# Designing a minibinder for ribosomal silencing factor RsfS

The target was ribosomal silencing factor RsfS from Lentisphaerota.

Target sequence: MSVKKEETKKALQKLNPQELASLCAEIAEDRKAENIIQLRMTELSSLADYFVLCTGNSEPHIRAISERIARDVRERTGKHARSVEGTPESKWMVIDLGDVIVHILSPEMRELYQIESLWGDAPKVDAVKKLKKASSRKKKSETAG

Starting binder sequence: QELYEFFRERRVDEAADRLERAIRDSDSERARRIRRFLERIREVMDDPEPEENAPPLKRHLYELYEAVRR

In silico complex, binder last:
């Protein structure tokens, strides 16, 4: 929610990888992306420390998410994406921010290319979902056998 | 970085072949998921190089390749 655009100094903040991933996830959430997942990749890959996956439901939605991420990251940190693959029209974008790689997909592309299930063994960052802020009692006391 | 450019400049089927070779001797759960994914790509995609989807798909294949090399 909060807007942090007026950097009064030329000095840009250095976000650590976790902070950058959280920023991207917050922007996606603010833009109403669905199924926002942060994956810790440090033990799985040298490409990035985190992946952020989220779903946009239409070309304009995907565009809004990607443009806001690019803008806010640049304004906060001075970083520009090292690469961007795909477009809102392709319904799948991959934004490489160095320490963090963001995947934005339509629901159709997410299922077709199985992006979430292929990374199902990566540790998920324990992000506080607004809808899951209910009291933390034994919601996982039973392991399905 | 030079490996990523290799994937980007190749066709999707070539990138997929590179990934398949990397996992051919692995019995890990991720390798099994990747094998099913590669078979699915061959079955459901009429064109292994769809114009708009090839770049993010090749990036995804590269990401999987790097994860299985470790």
């Amino acid at each position: 929610m909060s807007v942090k655009k007026e950097e009064t100094k030329k000095a840009l903040q250095k976000l650590n990888p976790q902070e950058l991933a959280s920023l991207c996830a917050e922007i996606a959430e603010d833009r109403k992306a669905e199924n926002i997942i942060q994956l810790r990749m440090t033990e799985l890959s040298s490409l990035a420390d985190y992946f952020v996956l989220c779903t946009g439901n239409s070309e304009p939605h995907i565009r809004a998410i990607s443009e806001r991420i690019a803008r806010d990251v640049r304004e906060r940190t001075g970083k520009h994406a090292r690469s961007v693959e795909g477009t809102p029209e392709s319904k799948w974008m991959v934004i490489d921010l160095g320490d963090v790689i963001v995947h934005i997909l339509s629901p159709e592309m997410r299922e077709l290319y199985q992006i979430e299930s292929l990374w199902g063994d990566a540790p998920k960052v324990d992000a506080v979902k607004k809808l899951k802020k209910a009291s933390s009692r034994k919601k996982k006391s039973e392991t399905a056998g | 970085q030079e490996l990523y450019e290799f994937f980007r400049e190749r066709r999707v089927d070539e990138a997929a072949d590179r990934l398949e070779r990397a996992i051919r001797d692995s019995d890990s759960e991720r390798a099994r998921r990747i094998r099913r994914f590669l078979e699915r790509i061959r079955e459901v995609m009429d064109d292994p190089e769809p114009e708009e989807n090839a770049p993010p798909l090749k990036r995804h294949l590269y990401e999987l390749y790097e994860a299985v090399r470790r």

Every structure and binding effect described here is a computational prediction, not a measurement.

## Trial 1

Phe37→Tyr + Arg59→Asn + Glu63→Ala ranked lower than the starting design. In the binder's fourth helix, Arg59 had formed a salt bridge with target Asp96, which the shorter, neutral Asn lost. Ala63 kept target Trp119 but gave up Leu47, Phe51 and a hydrogen bond to His103. Tyr37, in the third helix, retained most of Phe's contacts. The shortened side chains seemed the likelier cause, though neither was tested alone.

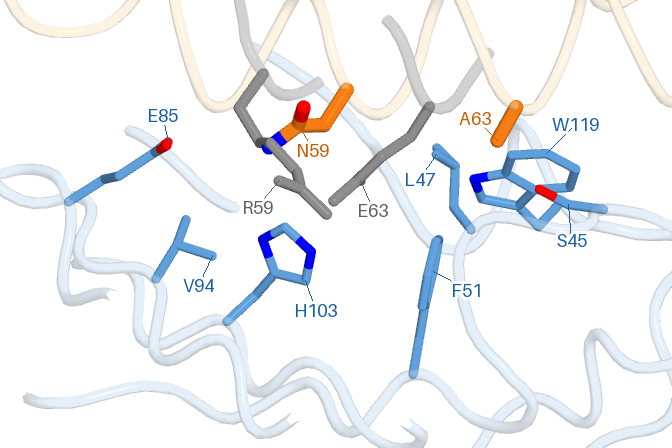
Glu63→Ala and Arg59→Asn near target Leu47, Phe51, His103 and Trp119, with old side chains in gray, new ones in orange and target residues in blue. Only one of the repeated predictions is pictured each time, with dashes for its possible hydrogen bonds; the text follows the consensus of the predictions, so the two can differ.

## Trial 2

His60→Glu was predicted to be advantageous and became the best design so far. His60, in the binder's fourth helix, had rested against target Trp92, Ile115 and Leu118. Glu let go of Ile115 but added a hydrogen bond to Trp119. A carboxylate can accept a bond from a tryptophan's ring NH, so an acid plausibly suited this otherwise largely nonpolar site.

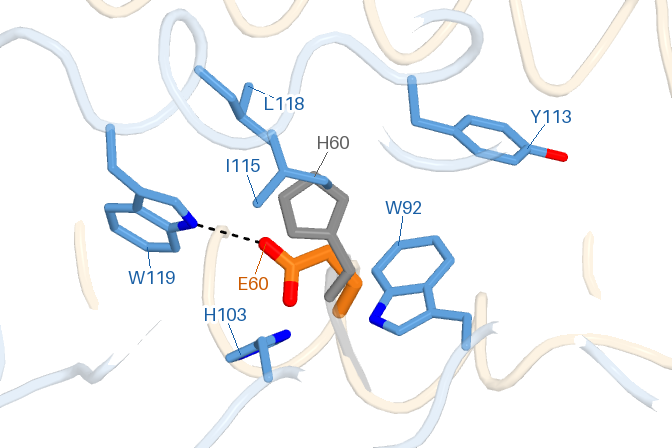
His60→Glu among target Trp92, His103, Ile115, Leu118 and Trp119.

## Trial 3

With Tyr62→Ile, the binder was predicted to bind worse than the best design so far. Tyr62 had lain against Leu47 in a target loop, which Ile only grazed. Nearby hydrogen bonds also rearranged, with binder Glu60 replacing Glu63 as the partner of target His103. An aromatic ring probably covered Leu47 better than a shorter, β-branched side chain could.

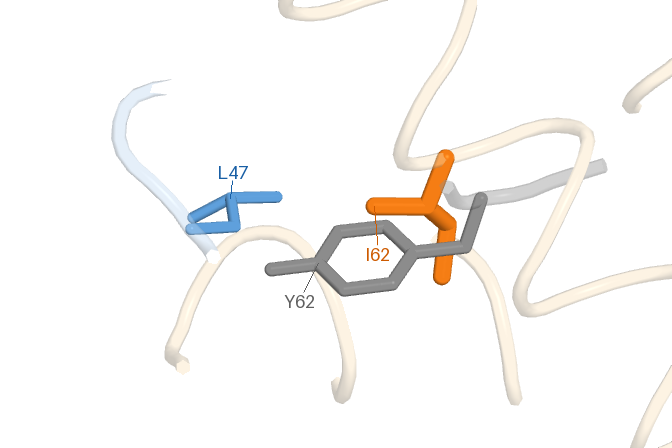
Tyr62→Ile beside target Leu47.

## Trial 4

Glu52→Lys + Glu60→Gly + Glu66→Pro ranked far lower. Gly60 had no side chain to maintain Glu's contacts with target Trp92, Leu118 and Trp119. Pro66 still met target Leu47, but proline lacks a backbone NH and may have strained the fourth helix. Lys52 brushed target Glu89 and Ser90, where Glu had made no lasting contact. The individual effects could not be separated.

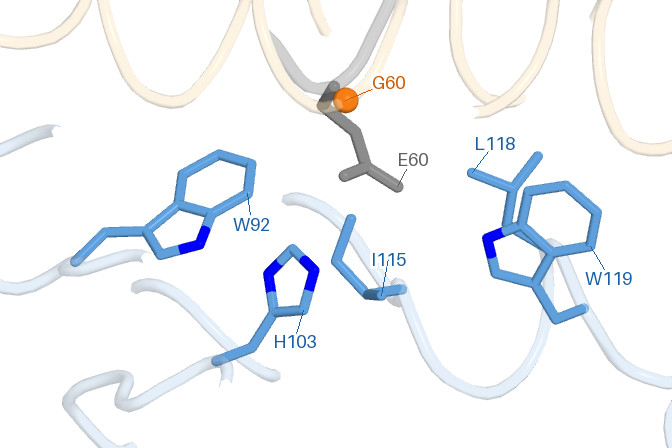
Glu60→Gly with target Trp92, Leu118 and Trp119.

## Trial 5

Phe37→Leu + Pro56→Ile + Glu60→Arg was predicted to be severely damaging, and the binder could not be placed reliably on the target. Previously, Phe37 had contacted target Tyr113 and Leu118, Pro56 had sat against Gly86 and Trp92, and Glu60 had bonded to Trp119. Reshaping nonpolar contacts while reversing a charge may have been too disruptive, but no single mutation could be blamed.

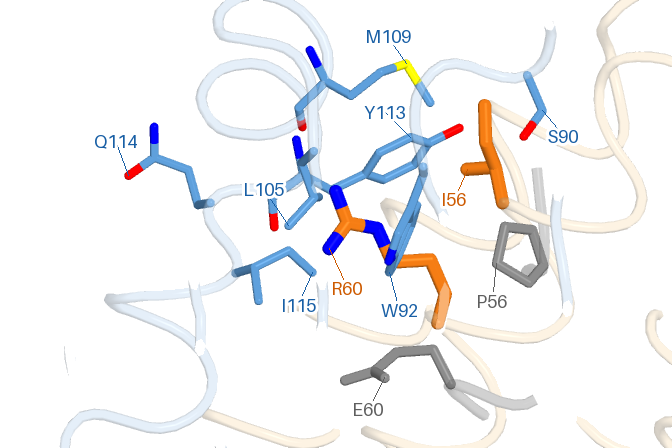
Pro56→Ile and Glu60→Arg near target Trp92, Tyr113 and Ile115, with the variant laid onto the earlier design's pose.

## Trial 6

Predicted binding was much worse for Arg59→His + Glu60→Ser + Tyr62→Val. His59 reached target Ile101 and made a backbone hydrogen bond with Glu85, but the salt bridge to Asp96 was gone. Ser60 lost the bond to target Trp119 and scarcely reached Trp92, while Val62 still touched Leu47. New contacts elsewhere, including binder Arg40 against target Leu112, apparently did not make up for these losses.

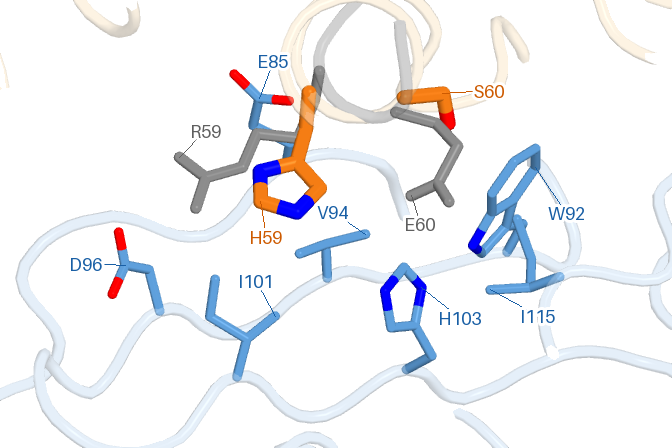
Arg59→His and Glu60→Ser near target Glu85, Trp92, Asp96 and Ile101.

## Trial 7

Arg70→Gln was predicted to be tolerated, with essentially no change in rank, and was not carried forward. At the binder's C-terminus, both side chains lay against Ser45 in a target loop. The positive charge seemed to contribute little there.

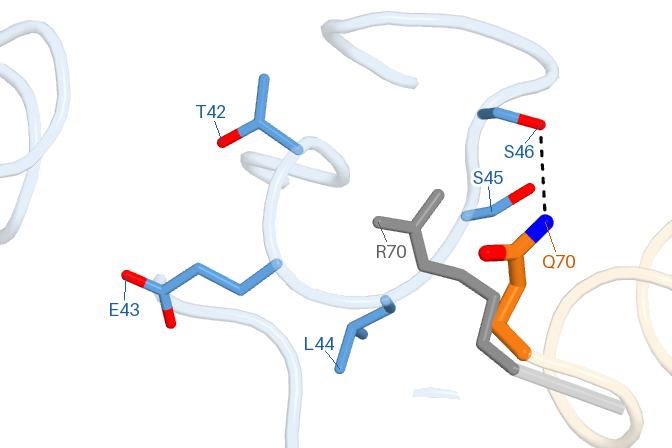
Arg70→Gln beside target Leu44, Ser45 and Ser46.

## Trial 8

Leu57→Phe ranked about level with the best design so far and was not kept. Both residues fitted against target Trp92 and Tyr113 from the fourth helix. Small shifts elsewhere included binder Arg30 gaining target Trp119 and binder Arg59 losing Val94. This aromatic patch appeared to accept either hydrophobic side chain without rewarding the larger one.

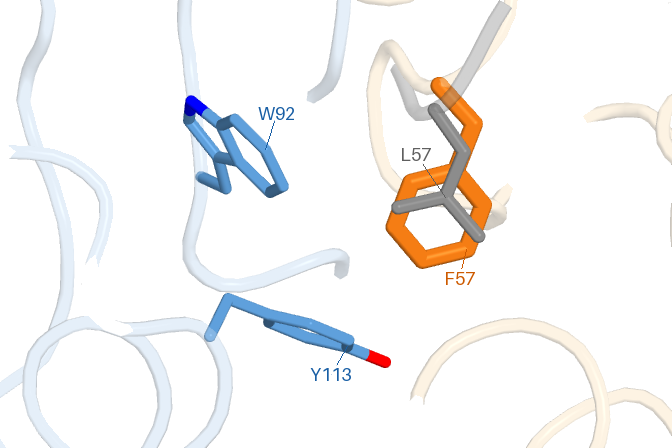
Leu57→Phe against target Trp92 and Tyr113.

## Trial 9

The mutation Pro55→Asp was predicted to be damaging. Pro55, early in the fourth helix, had made no persistent contact with the target. Asp touched target Glu85, bringing like charges together, and binder Glu63 lost its hydrogen bond to target His103. Repulsion was a plausible cause, as was losing proline's rigidity.

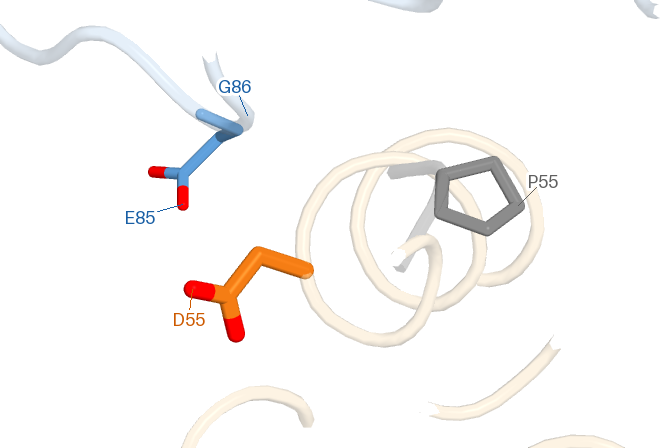
Pro55→Asp near target Glu85 and Gly86, with the old binder laid onto the new pose.

## Trial 10

Arg33→His + Arg59→Ala + Glu63→Lys ranked much lower. From the third helix, Arg33 had bonded to the backbone of target Ser117 and touched Leu118 and Gly120; His kept only Leu118. Ala59 lost target Val94 and the Asp96 salt bridge. Lys63 contacted target Leu47, Phe51 and Ile101 without bonding to His103, placing a positive charge in nonpolar surroundings. Any of these changes could have contributed.

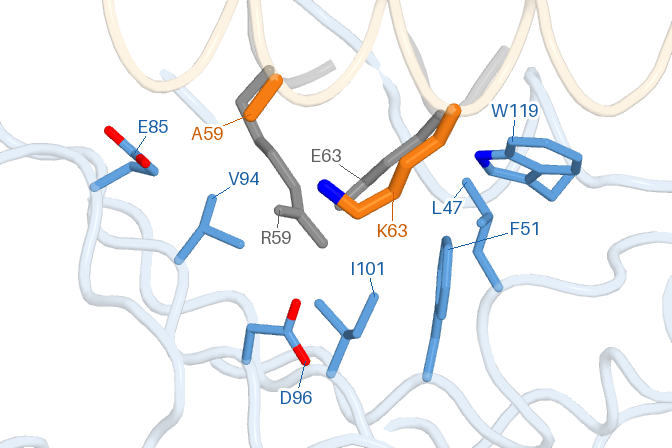
Glu63→Lys and Arg59→Ala near target Leu47, Phe51, Asp96 and Ile101.

## Trial 11

Glu52→Lys + Tyr62→Phe + Glu63→Met was predicted to bind better and took over as the best design so far. Met63 gave up the hydrogen bond to target His103 but nestled against Leu47, Phe51 and Trp119, a pocket that plausibly suited a flexible, uncharged chain. Phe62 kept a ring on target Leu47, and Lys52 gained Ser90. Binder Arg59 also picked up a hydrogen bond to target Ser83. The credit belonged to the combination, since no member was tested alone.

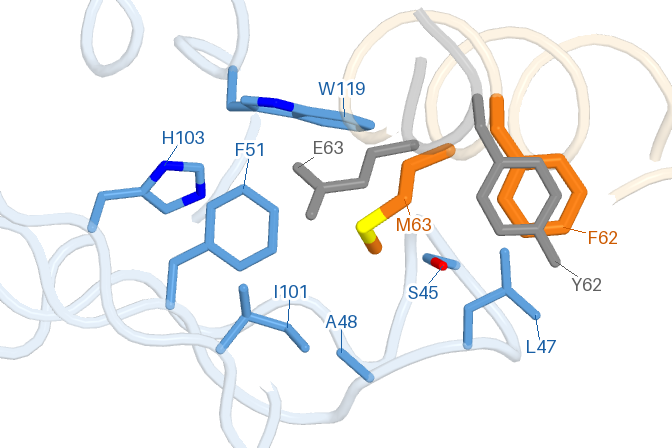
Glu63→Met and Tyr62→Phe with target Leu47, Phe51, His103 and Trp119.

## Trial 12

Glu60→Lys ranked far lower, with no dependable bound arrangement. In the best design so far, Glu60 had touched target Trp92 and hydrogen-bonded to His103 and Trp119. Lys is longer, positively charged and unable to accept such bonds. As the only mutation, it suggested that this site disfavored a basic side chain, consistent with the variant carrying Arg60 in trial 5.

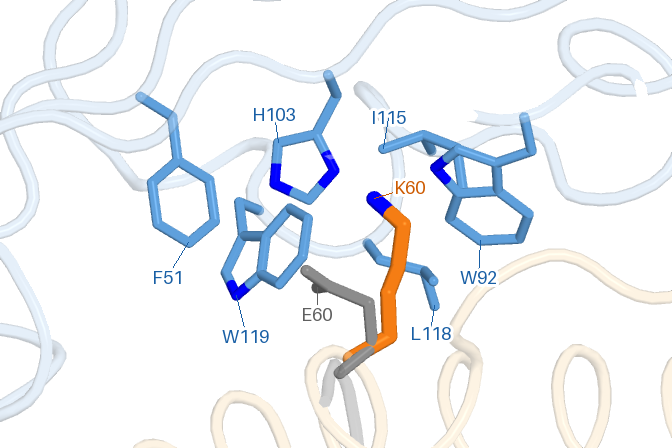
Glu60→Lys among target Trp92, His103 and Trp119.

## Trial 13

Tyr4→Glu + Pro50→Ala + Asn53→Gln ranked higher, and all three mutations were carried forward. Asn53, early in the fourth helix, had touched only target Trp92. The longer Gln also reached Met109 and hydrogen-bonded to the backbone of Ser90. Glu4, in the first helix, lost Tyr's bond to target Glu85, and neither Pro nor Ala at binder position 50 held a contact. Gln53 offered the most direct explanation, though its effect was not isolated.

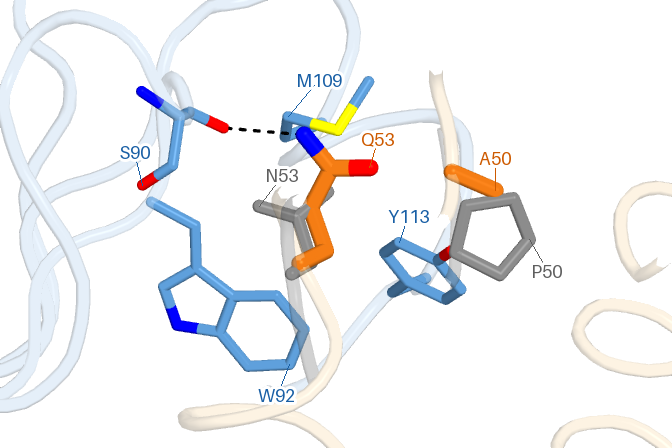
Asn53→Gln and Pro50→Ala with target Ser90, Trp92, Met109 and Tyr113.

## Trial 14

Glu60→Asp made little difference to predicted binding and was not adopted. Glu had contacted target His103 and bonded to Trp119, whereas the shorter Asp only skimmed these and neighboring residues. The contacts did not explain the unchanged rank. Negative charge may therefore have mattered more here than the particular hydrogen bond proposed in trial 2.

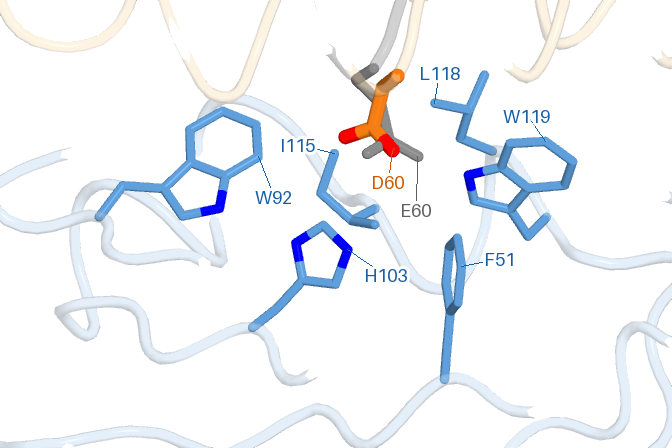
Glu60→Asp among target Phe51, Trp92, His103 and Trp119.

## Trial 15

For Arg30→Leu + Phe37→Glu + Leu64→Glu, the prediction was far worse binding, and the binder's placement became uncertain. Arg30 had formed a salt bridge with target Asp121, which Leu could not replace. Phe37 had covered target Tyr113 and Leu118, and Leu64 had covered Leu118 and Trp119. Putting acids against that hydrophobic surface was probably costly, but could not be separated from the lost salt bridge.

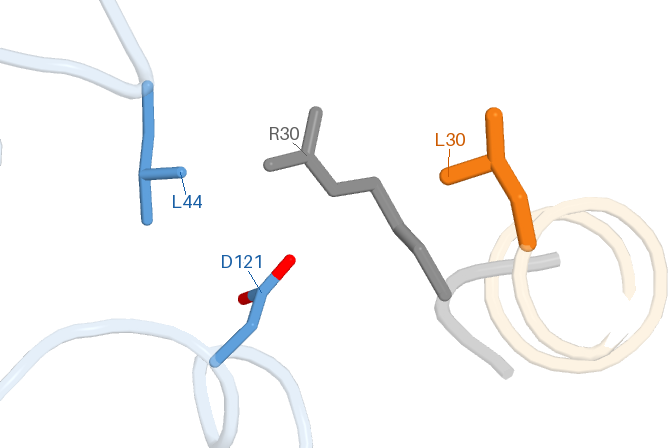
Arg30→Leu near target Leu44 and Asp121, with the variant laid onto the earlier design's pose.

## Trial 16

Pro56→Asp was predicted to be strongly damaging. Pro56 had sat against target Trp92. Asp kept that contact and added Val94, but brought its charge close to Glu85. Binder Lys52 and Gln53 lost their hold on target Ser90, and binder Val44 left Leu112, despite new contacts from binder Arg40. As at position 55, repulsion from Glu85 or the loss of proline's shape could have been responsible.

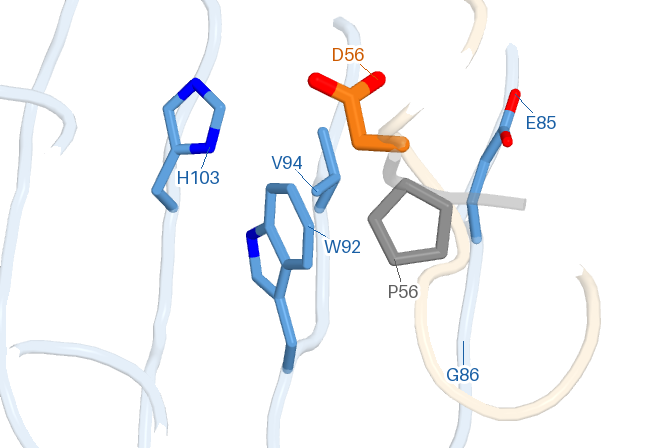
Pro56→Asp near target Glu85, Trp92 and Val94.

## The final design

The best design overall came from trial 13 and combined Tyr4→Glu + Pro50→Ala + Glu52→Lys + Asn53→Gln + His60→Glu + Tyr62→Phe + Glu63→Met. It ranked far higher than the starting design, and its interface was predicted with confidence.

Final binder sequence: QELEEFFRERRVDEAADRLERAIRDSDSERARRIRRFLERIREVMDDPEAEKQAPPLKRELFMLYEAVRR

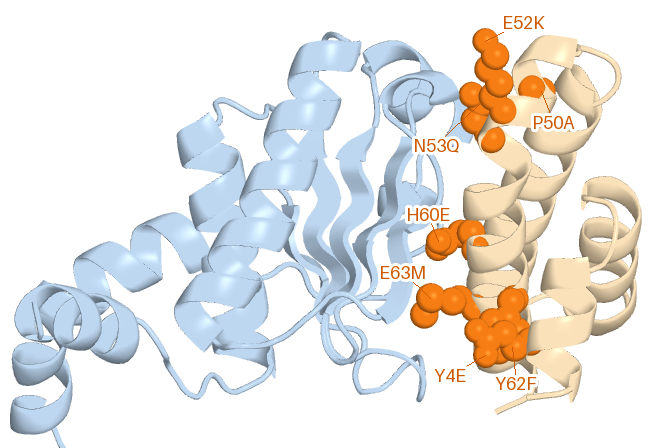
The whole final complex, with the target in pale blue, the binder in pale orange and side chains that differ from the start as orange spheres.

## What this target wants from a binder

The predictions favored an interface carried by the binder's fourth helix, with support from the third. The clearest preference was for an acid, Glu or Asp, at binder position 60, near target His103 and Trp119. Single mutations also supported an aromatic ring at 62 against target Leu47, Pro at 56 against Trp92, and either Leu or Phe at 57 against Trp92 and Tyr113. Position 70 accepted Arg or Gln.

Evidence from combined mutations was less direct. It favored Met at 63 in the target's Leu47, Phe51 and Trp119 pocket, Gln at 53 reaching Ser90, and hydrophobic residues at 37 and 64 around Leu118. It also supported keeping binder Arg59 and Arg30 for salt bridges to target Asp96 and Asp121, and binder Arg33 for its bond to the Ser117 backbone.

The predictions argued against a positive charge at binder position 60, Asp at 55 or 56 beside target Glu85, and Ile at 62. More tentatively, they disfavored very small side chains at 59, 60 and 63, proline at 66, and acids facing the target's hydrophobic patch around Leu118.